# Helix swaps on a two-helix binder for a DUF4232 domain protein

The target is a DUF4232 domain-containing protein from Actinomycetes, and the sequence used may be one domain of it.

Target sequence: MRTLPIAVTALAATLTLTLTACGGDDDGSGGDKKTGGEKKTSSSTACPADKLSQEVVASEAPAAGDTGTVSVTLTNGSGADCTLKGFPTVELNAGTTSWAVAPEKSAEPEKLTVKQDETAGFTITYVRGPAGDAEKGAAATTVKCELPGADGELSFAWKYGEVALKSASKPDASVTPLQRTGD

The site is mostly strand surface, with Val57, Ala58, Ser59, Thr69, Ser71, Thr73, Thr123 and Thr125. Beside it runs a loop from Lys105 to Glu110. Acidic residues are scattered across the site: Glu55, Glu60, Asp66, Glu104, Glu108 and Glu110. A short stretch of target helix around Val8, Ala12 and Leu15 lies at its edge.

The binder is a 71-residue minibinder whose two helices both face this site.

Starting design: SKVRRKYRKTLRAFRQYQRMMRRQFRIRIRKYRKDPSKKNLQKIRELLRKYRRVRRNSQRRIRYLRRKINQ

The two are predicted to dock like this:
């Protein structure tokens, strides 16, 4: 008695599945936009970072001690529905130095489905630090953001002044969860 | 024209922040209605304190830029 019945069954099932792609309402791909509507949404994976276009606008903190915001809007250009959930991982950088931006603990993340051309986003809130004082102000030049489950990173220039440091590794900044921005 | 562009971007950033926080307040209020605990109330209070600080600073920046436009 051979003990490989599962391998034989798996091969047969795979070939059968490949050959059943006839008829109008396959699970395969690209049906009409809304007839089975939720299948694209149900089968979608986390949004790929390289298929999200970004727009960044800021209410820059004008002076040390002031609070500013940097808002990032991401447009889904992947051609399919994708999902976002949780907080982006945000890192401020200057050369080889980096500072992790903490999540806003009082905010609650939600899972969201972002259709083609829909937008989602997040906001970084920061306190401006003094210029010329590396112990109290991080002179960040870039920001790197990772989205949960996505491959790749988003990045943009940090043009919003120094970020106050609570300690050597803790910027006085926080990030909101990913949210639909409404369009 | 540089100042006008900065003003519009600052307004847009603040309005986007307000929309995001409005969503977060809605979520927290819904959670508090389901479980009116001190912990859930404190989450609302913390978000409100953060929002008020950002609003104050953003409105100050917006007023400054508006004055510069009118000079």
């Amino acid at each position: 008695m051979r003990t490989l019945p599962i391998a034989v069954t798996a091969l047969a099932a795979t070939l059968t599945l490949t050959l059943t792609a006839c008829g109008g309402d396959d699970d395969g791909s690209g049906g009409d936009k809304k007839t089975g509507g939720e299948k694209k949404t149900s089968s979608s994976t986390a949004c790929p970072a390289d298929k999200l276009s970004q727009e960044v606008v800021a209410s820059e903190a004008p002076a040390a001690g002031d609070t500013g915001t940097v808002s990032v809007t991401l447009t889904n250009g992947s051609g399919a529905d994708c999902t976002l959930k949780g907080f982006p991982t945000v890192e401020l950088n200057a050369g080889t130095t980096s500072w992790a931006v903490a999540p806003e603990k009082s905010a609650e993340p939600e899972k969201l489905t972002v259709k083609q051309d829909e937008t989602a986003g997040f906001t970084i809130t920061y306190v401006r630090g003094p210029a010329g004082d590396a112990e109290k102000g991080a002179a960040a030049t870039t920001v790197k953001c990772e989205l949960p489950g996505a491959d790749g990173e988003l990045s943009f220039a940090w043009k919003y002044g120094e970020v106050a440091l609570k300690s050597a590794s803790k910027p006085d900044a926080s990030v909101t969860p990913l949210q639909r921005t409404g369009d | 024209s540089k100042v006008r562009r900065k003003y519009r971007k600052t307004l847009r950033a603040f309005r986007q922040y307000q929309r995001m926080m409005r969503r977060q307040f809605r979520i927290r209020i819904r959670k508090y209605r389901k479980d009116p605990s001190k912990k859930n109330l404190q989450k609302i209070r913390e978000l409100l304190r953060k929002y008020r600080r950002v609003r104050r600073n953003s409105q100050r920046r917006i007023r400054y830029l508006r004055r510069k436009i009118n000079q």

Every structure here is computed, and any effect on binding described below is a computer's prediction, not a measurement. Each step is judged against the running best, which at first is the starting design.

## Ala13Asn

Problem: Ala13 sits in helix 1, facing the target's strands. What happens when this small nonpolar side chain becomes a polar asparagine?

Solution: Ala13Asn is predicted to weaken binding, so the running best stays. Ala13 packs on the target's Val57, Ala58 and Ser59. Asn13 keeps only Val57 and adds hydrogen bonds to Thr69 and Ser71. Nearby, the binder's Thr10 and Ser58 lose their contacts with Ser59. The new polar bonds probably don't repay the lost close packing.

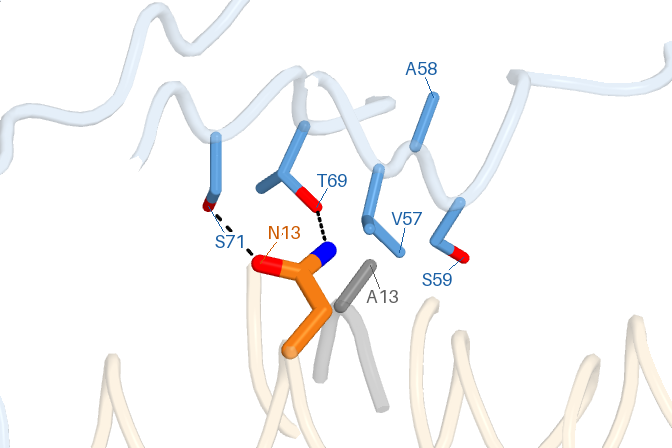
Close-up of Ala13Asn, old side chain gray, new one orange and target residues blue, including Val57, Ala58, Ser59, Thr69 and Ser71. In every panel, a dashed line is a polar contact in that particular model; the text goes by what most predictions agree on, which may be fewer bonds.

## Arg28Lys

Problem: Arg28 is in helix 1, near the target's acidic loop. Can lysine, which is also positive, stand in for it?

Solution: Predicted binding is far weaker with Arg28Lys, and the swap is dropped. The contacts at the position itself hardly explain this: both side chains bond to the backbone of Ser106 and form a salt bridge with Glu108. The pose shifts, though, and in helix 2 Lys43, Glu46 and Leu47 lose contacts with Lys105 and Ser106. Arginine may hold the loop in a way that lysine's smaller charged group does not.

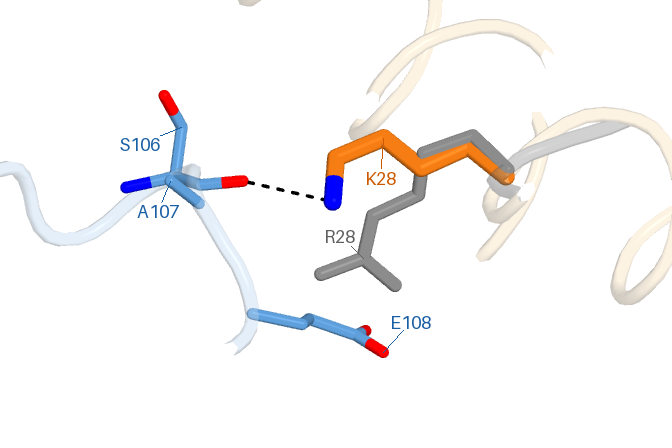
Close-up of Arg28Lys with the old binder laid onto the new pose, showing the target's Ser106, Ala107 and Glu108.

## Lys9Arg

Problem: Lys9 lies near the start of helix 1, at the rim of the site. Does exchanging one positive side chain for another matter here?

Solution: Lys9Arg ranks about level with the running best, which is kept. Lysine and arginine alike only graze the target's Val57 and Ala58. With so little contact before or after, a small effect is unsurprising.

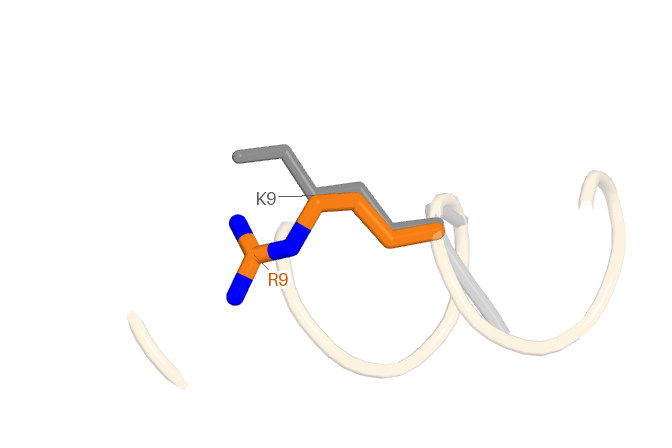
Close-up of Lys9Arg with the old binder laid onto the new pose; no target residue is close enough to be drawn.

## Lys9Ala

Problem: What if the same Lys9 gives up its charge and most of its length, becoming alanine?

Solution: Again predicted affinity is about the same, and the running best stands. Ala9 packs on the target's Val57, which Lys9 only grazed, while Lys43 in helix 2 loses its bond to the backbone of Lys105. In this design, the charge at position 9 seems to do little.

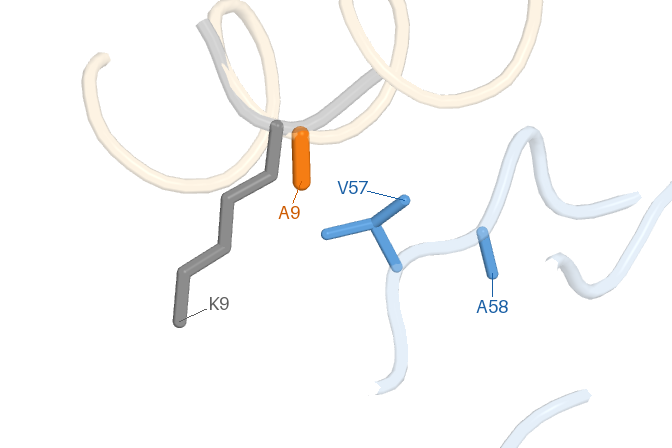
Close-up of Lys9Ala with the old binder laid onto the new pose, showing the target's Val57 and Ala58.

## Met20Tyr/Leu48Gln

Problem: Met20 faces the target from the middle of helix 1, and Leu48 is in helix 2. What follows when the first becomes aromatic and the second polar?

Solution: The pair ranks lower, so neither swap is carried forward. Met20 packs on the target's Phe122 and Gln179, and its backbone bonds to Gln179. Tyr20 packs instead on Ala107, Thr176, Pro177 and Gln179. The pose shifts, and Ala13 loses Ala58 and Ser59. Position 48 has no steady target contact either way. The bulkier ring may disturb the fit, but the two swaps can't be separated.

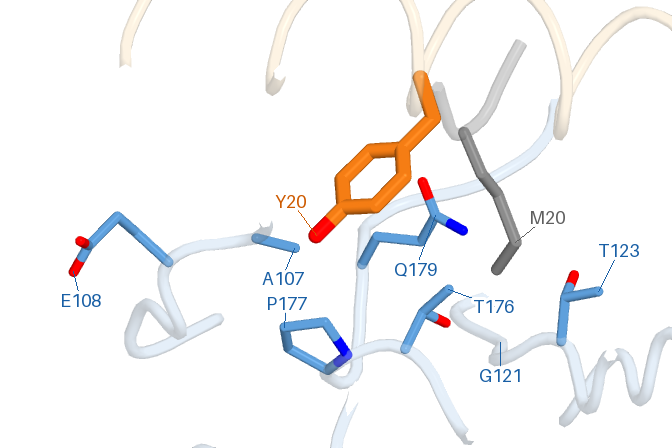
Close-up of Met20Tyr, with target residues including Ala107, Phe-side neighbor Gly121, Thr176, Pro177 and Gln179.

## Ala13Glu

Problem: Position 13 comes up again. How does the site take a longer, negatively charged side chain there?

Solution: Ala13Glu is predicted to diminish binding, and the running best keeps its alanine. Glu13 still packs on Val57, adds Ser71 and bonds to Thr73, but it loses Ala58 and Ser59. It also brings its negative charge close to the target's Glu55. Repulsion is a likely cost, on top of the lost packing already seen with asparagine.

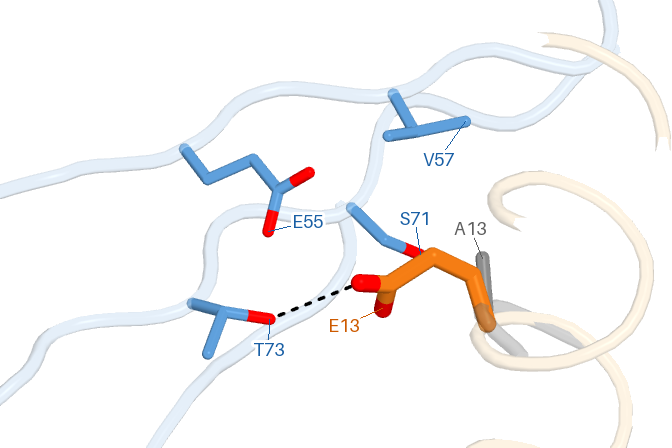
Close-up of Ala13Glu with the old binder laid onto the new pose, showing the target's Glu55, Val57, Ser71 and Thr73.

## Lys31Gly

Problem: Lys31 is toward the end of helix 1, by the acidic loop. What if its side chain is removed altogether?

Solution: Lys31Gly ranks far lower and is not kept. Lys31 packs on the target's Glu108. For the glycine variant, the prediction doesn't settle on a reliable pose, so its contacts can't be read. Glycine removes a positive side chain near an acid and tends to loosen helices; either could contribute.

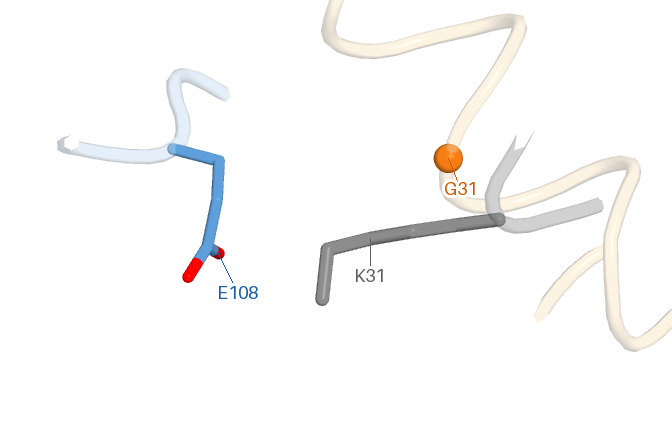
Close-up of Lys31Gly, with the variant laid onto the earlier design's pose and the target's Glu108 drawn.

## Gln24Asn/Ser58His

Problem: Gln24 is in helix 1 and Ser58 in helix 2. Can a shorter amide and a larger ring replace them together?

Solution: This pair is predicted to weaken binding greatly, and the running best is unchanged. Gln24 packs on the target's Ala107 and Gln179 and bonds to Gln179 and the backbone of Glu108. Asn24 keeps Ala107 and the Gln179 bond but loses the one to Glu108. His58 merely grazes Ser59, to which Ser58 had bonded. Asparagine's shorter reach may matter, though the step can't say which swap costs more.

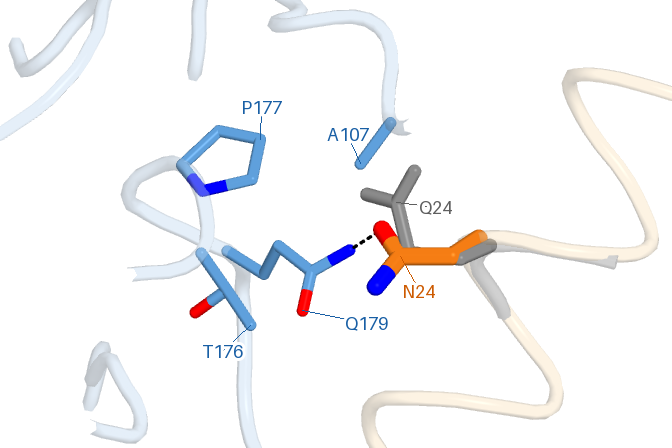
Close-up of Gln24Asn with the old binder laid onto the new pose, showing the target's Ala107, Thr176, Pro177 and Gln179.

## Ile27Arg

Problem: Ile27 sits in helix 1 among acidic target residues. Would a positive side chain suit it better?

Solution: Predicted binding is weaker with Ile27Arg, which is set aside. Ile27 packs on the target's Glu108 and Glu110. Arg27 keeps both, forms a salt bridge with Glu110 and bonds to the backbone of Glu108 and Pro109. However, the binder's Arg23 loses its own salt bridge with Glu110. The new charge may largely replace an existing one instead of adding to it.

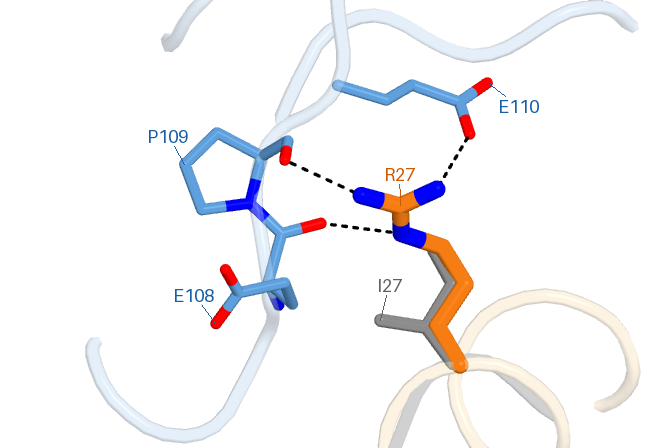
Close-up of Ile27Arg with the old binder laid onto the new pose, showing the target's Glu108, Pro109 and Glu110.

## Thr10Leu/Arg60Lys

Problem: Thr10 is in helix 1, and Arg60 is in helix 2. What do a greasier residue at the first and a lysine at the second do?

Solution: Together they rank lower, and the running best stays. Leu10 packs on the target's Ser59, just as Thr10 does. Arg60 has a salt bridge with Asp66, whereas Lys60 makes no steady contact. Ala13 also loses Ala58 and Ser59. The missing salt bridge may contribute, but the swaps were not tested apart.

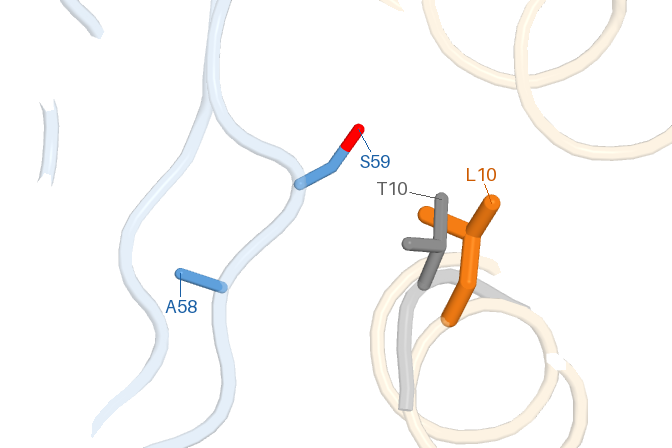
Close-up of Thr10Leu, showing the target's Ala58 and Ser59.

## Gln16Arg/Lys50Asn

Problem: Gln16 faces the strands from helix 1, and Lys50 faces them from helix 2. What if the positive charge moves, in effect, from one helix to the other?

Solution: Predicted affinity barely changes, so the running best is retained. Gln16 packs on the target's Ser71 and bonds to Thr73; Arg16 keeps the Thr73 bond, packs on Val57 and gains a salt bridge with Glu55. Lys50 gives up its salt bridge with Glu104, its packing on Thr125 and its bond to Ser174, and Asn50 has only a hydrogen bond to Glu104. One gained salt bridge may offset the one lost.

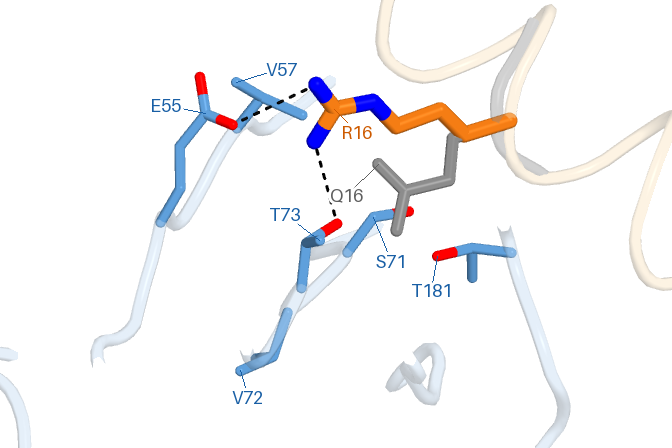
Close-up of Gln16Arg, with target residues including Glu55, Val57, Ser71, Thr73 and Thr181.

## Thr10Ile/Gln16Trp

Problem: Positions 10 and 16 of helix 1 now change together, one to a branched nonpolar residue and the other to a large aromatic. How does the site respond?

Solution: Thr10Ile/Gln16Trp is predicted to strengthen binding, and both swaps join the running best. Thr10 packs on the target's Ser59, while Ile10 packs on Val57. Gln16's contacts with Ser71 and Thr73 give way to broad packing by Trp16 on Ser71, Gly121, Phe122, Gln179 and Thr181. The pose shifts: Lys9 gains a salt bridge with Glu55, but Ala13 loses Ala58 and Ser59. Larger nonpolar surfaces probably help, with the credit shared between the two.

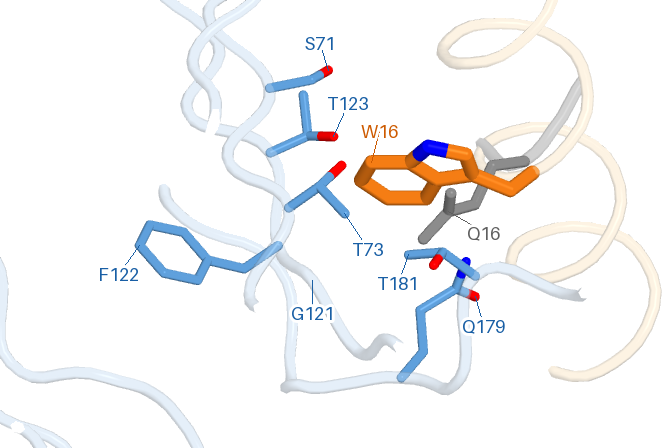
Close-up of Gln16Trp with the old binder laid onto the new pose, with target residues including Ser71, Gly121, Phe122, Gln179 and Thr181.

## Lys50Tyr

Problem: The running best now carries Ile10 and Trp16. Would an aromatic residue also serve at position 50 in helix 2?

Solution: Lys50Tyr ranks far lower, and lysine stays. Lys50 has a salt bridge with the target's Glu104, packs on Thr125 and bonds to Ser174. Tyr50 packs on Glu104, Thr125 and Thr176 and bonds to Thr125, but it has no charge to pair with Glu104. That loss is a plausible cause, as is the shift in pose, which costs Tyr17 its packing on Thr123.

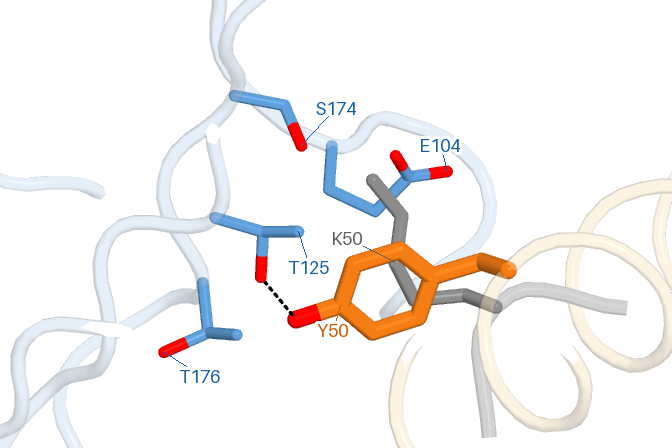
Close-up of Lys50Tyr, showing the target's Glu104, Thr125, Ser174 and Thr176.

## Arg22Phe/Arg60Val

Problem: Arg22 in helix 1 points toward the target's own helix, and Arg60 is in helix 2. What if both charges give way to nonpolar side chains?

Solution: Predicted binding is weaker, so both arginines remain. Arg22 packs on the target's Leu19, and Phe22 on Thr14, Leu15 and Thr18. Arg60 only grazes Pro62 and Asp66 in this comparison, and Val60 makes no steady contact. The shifted pose also costs Arg19 its bond to the backbone of Thr181 and Asn57 its bond to that of Ser59. Those losses may outweigh the new packing, but neither swap can be blamed alone.

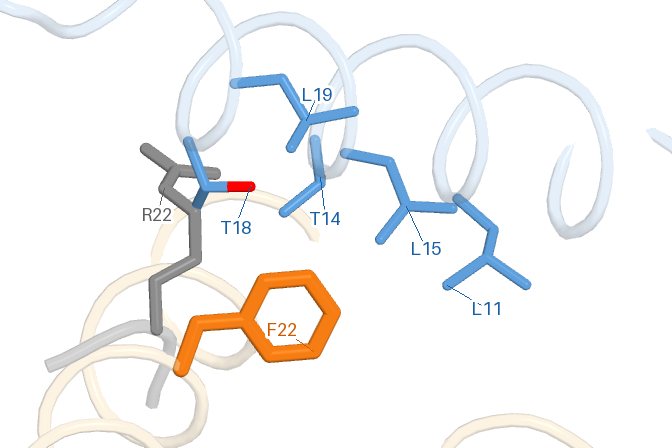
Close-up of Arg22Phe, showing the target's Leu11, Thr14, Leu15, Thr18 and Leu19.

## Ser58Tyr

Problem: Ser58 is in helix 2, across from the strands. What does a large aromatic side chain do in its place?

Solution: Ser58Tyr is predicted to boost binding, and it joins Ile10 and Trp16 in the running best. In that design, Ser58 has no steady target contact. Tyr58 packs on the target's Ser59 and Thr69, and Ile10 now reaches Ser59 as well. Filling a spot that was barely used is the likely gain.

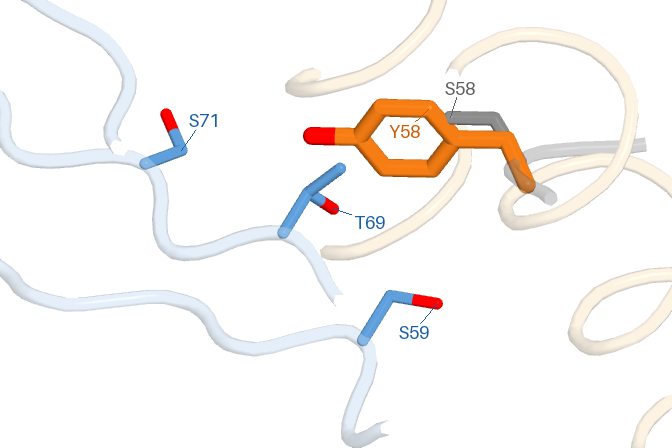
Close-up of Ser58Tyr, showing the target's Ser59, Thr69 and Ser71.

## Tyr17Arg/Arg60Asp

Problem: Tyr17 is in helix 1, and Arg60 is in helix 2. What if the first gains a positive charge while the second turns negative?

Solution: This pair ranks about the same, and the running best is kept. Tyr17 packs on the target's Thr123; Arg17 does too and adds a salt bridge with Glu104. Arg60 loses its salt bridge with Asp66, and Asp60 makes no steady contact. A charge pair gained may balance the one lost, though the step doesn't isolate either.

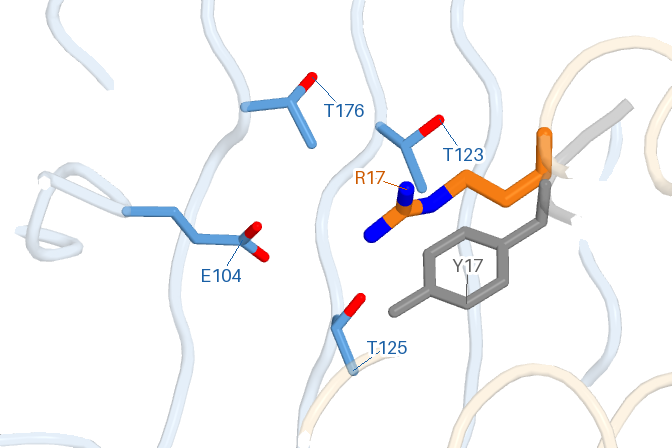
Close-up of Tyr17Arg, showing the target's Glu104, Thr123, Thr125 and Thr176.

## The overall best: Thr10Ile/Gln16Trp/Ser58Tyr

The overall best is the running best after Ser58Tyr, with three swaps from the start. It ranks far higher than the starting design, and its interface is predicted with confidence.

Final design: SKVRRKYRKILRAFRWYQRMMRRQFRIRIRKYRKDPSKKNLQKIRELLRKYRRVRRNYQRRIRYLRRKINQ

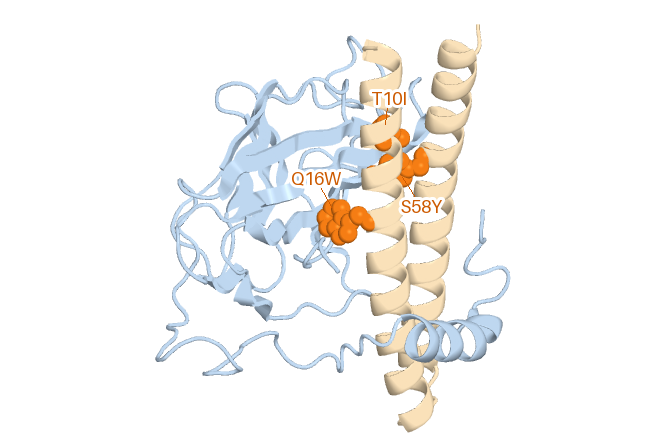
The whole final complex, target pale blue and binder pale orange, with the side chains that differ from the start as orange spheres.

## What this target wants from a binder

Over the strands, the predictions favor broad nonpolar and aromatic side chains at a few positions. In the final design, Ile10 packs on the target's Val57 and Ser59, Trp16 on Thr73, Gly121, Phe122 and Thr181, and Tyr58 on Ser59 and Thr69. Only Tyr58 was tested alone; Ile10 and Trp16 share their credit. Size is no general rule, since Lys50Tyr fares far worse.

Near the acidic residues, they favor well-placed positive charges. Arg28 pairs with Glu108 and is not replaceable even by lysine. Lys31 also pairs with Glu108, and Lys50 with Glu104. Extra charge is not automatically useful: at position 27, isoleucine outranks arginine.

Position 13 is best left small and nonpolar, as both asparagine and glutamate rank lower. Position 9 tolerated arginine and alanine in the starting design, but it was not retested after Lys9 gained its salt bridge with Glu55. Gln24, Met20 and Arg60 look worth keeping, with less certainty, because they changed only alongside other residues. What the predictions warn against most clearly is glycine at 31, negative charge near Glu55, and trading away a charge pair for a ring at 50.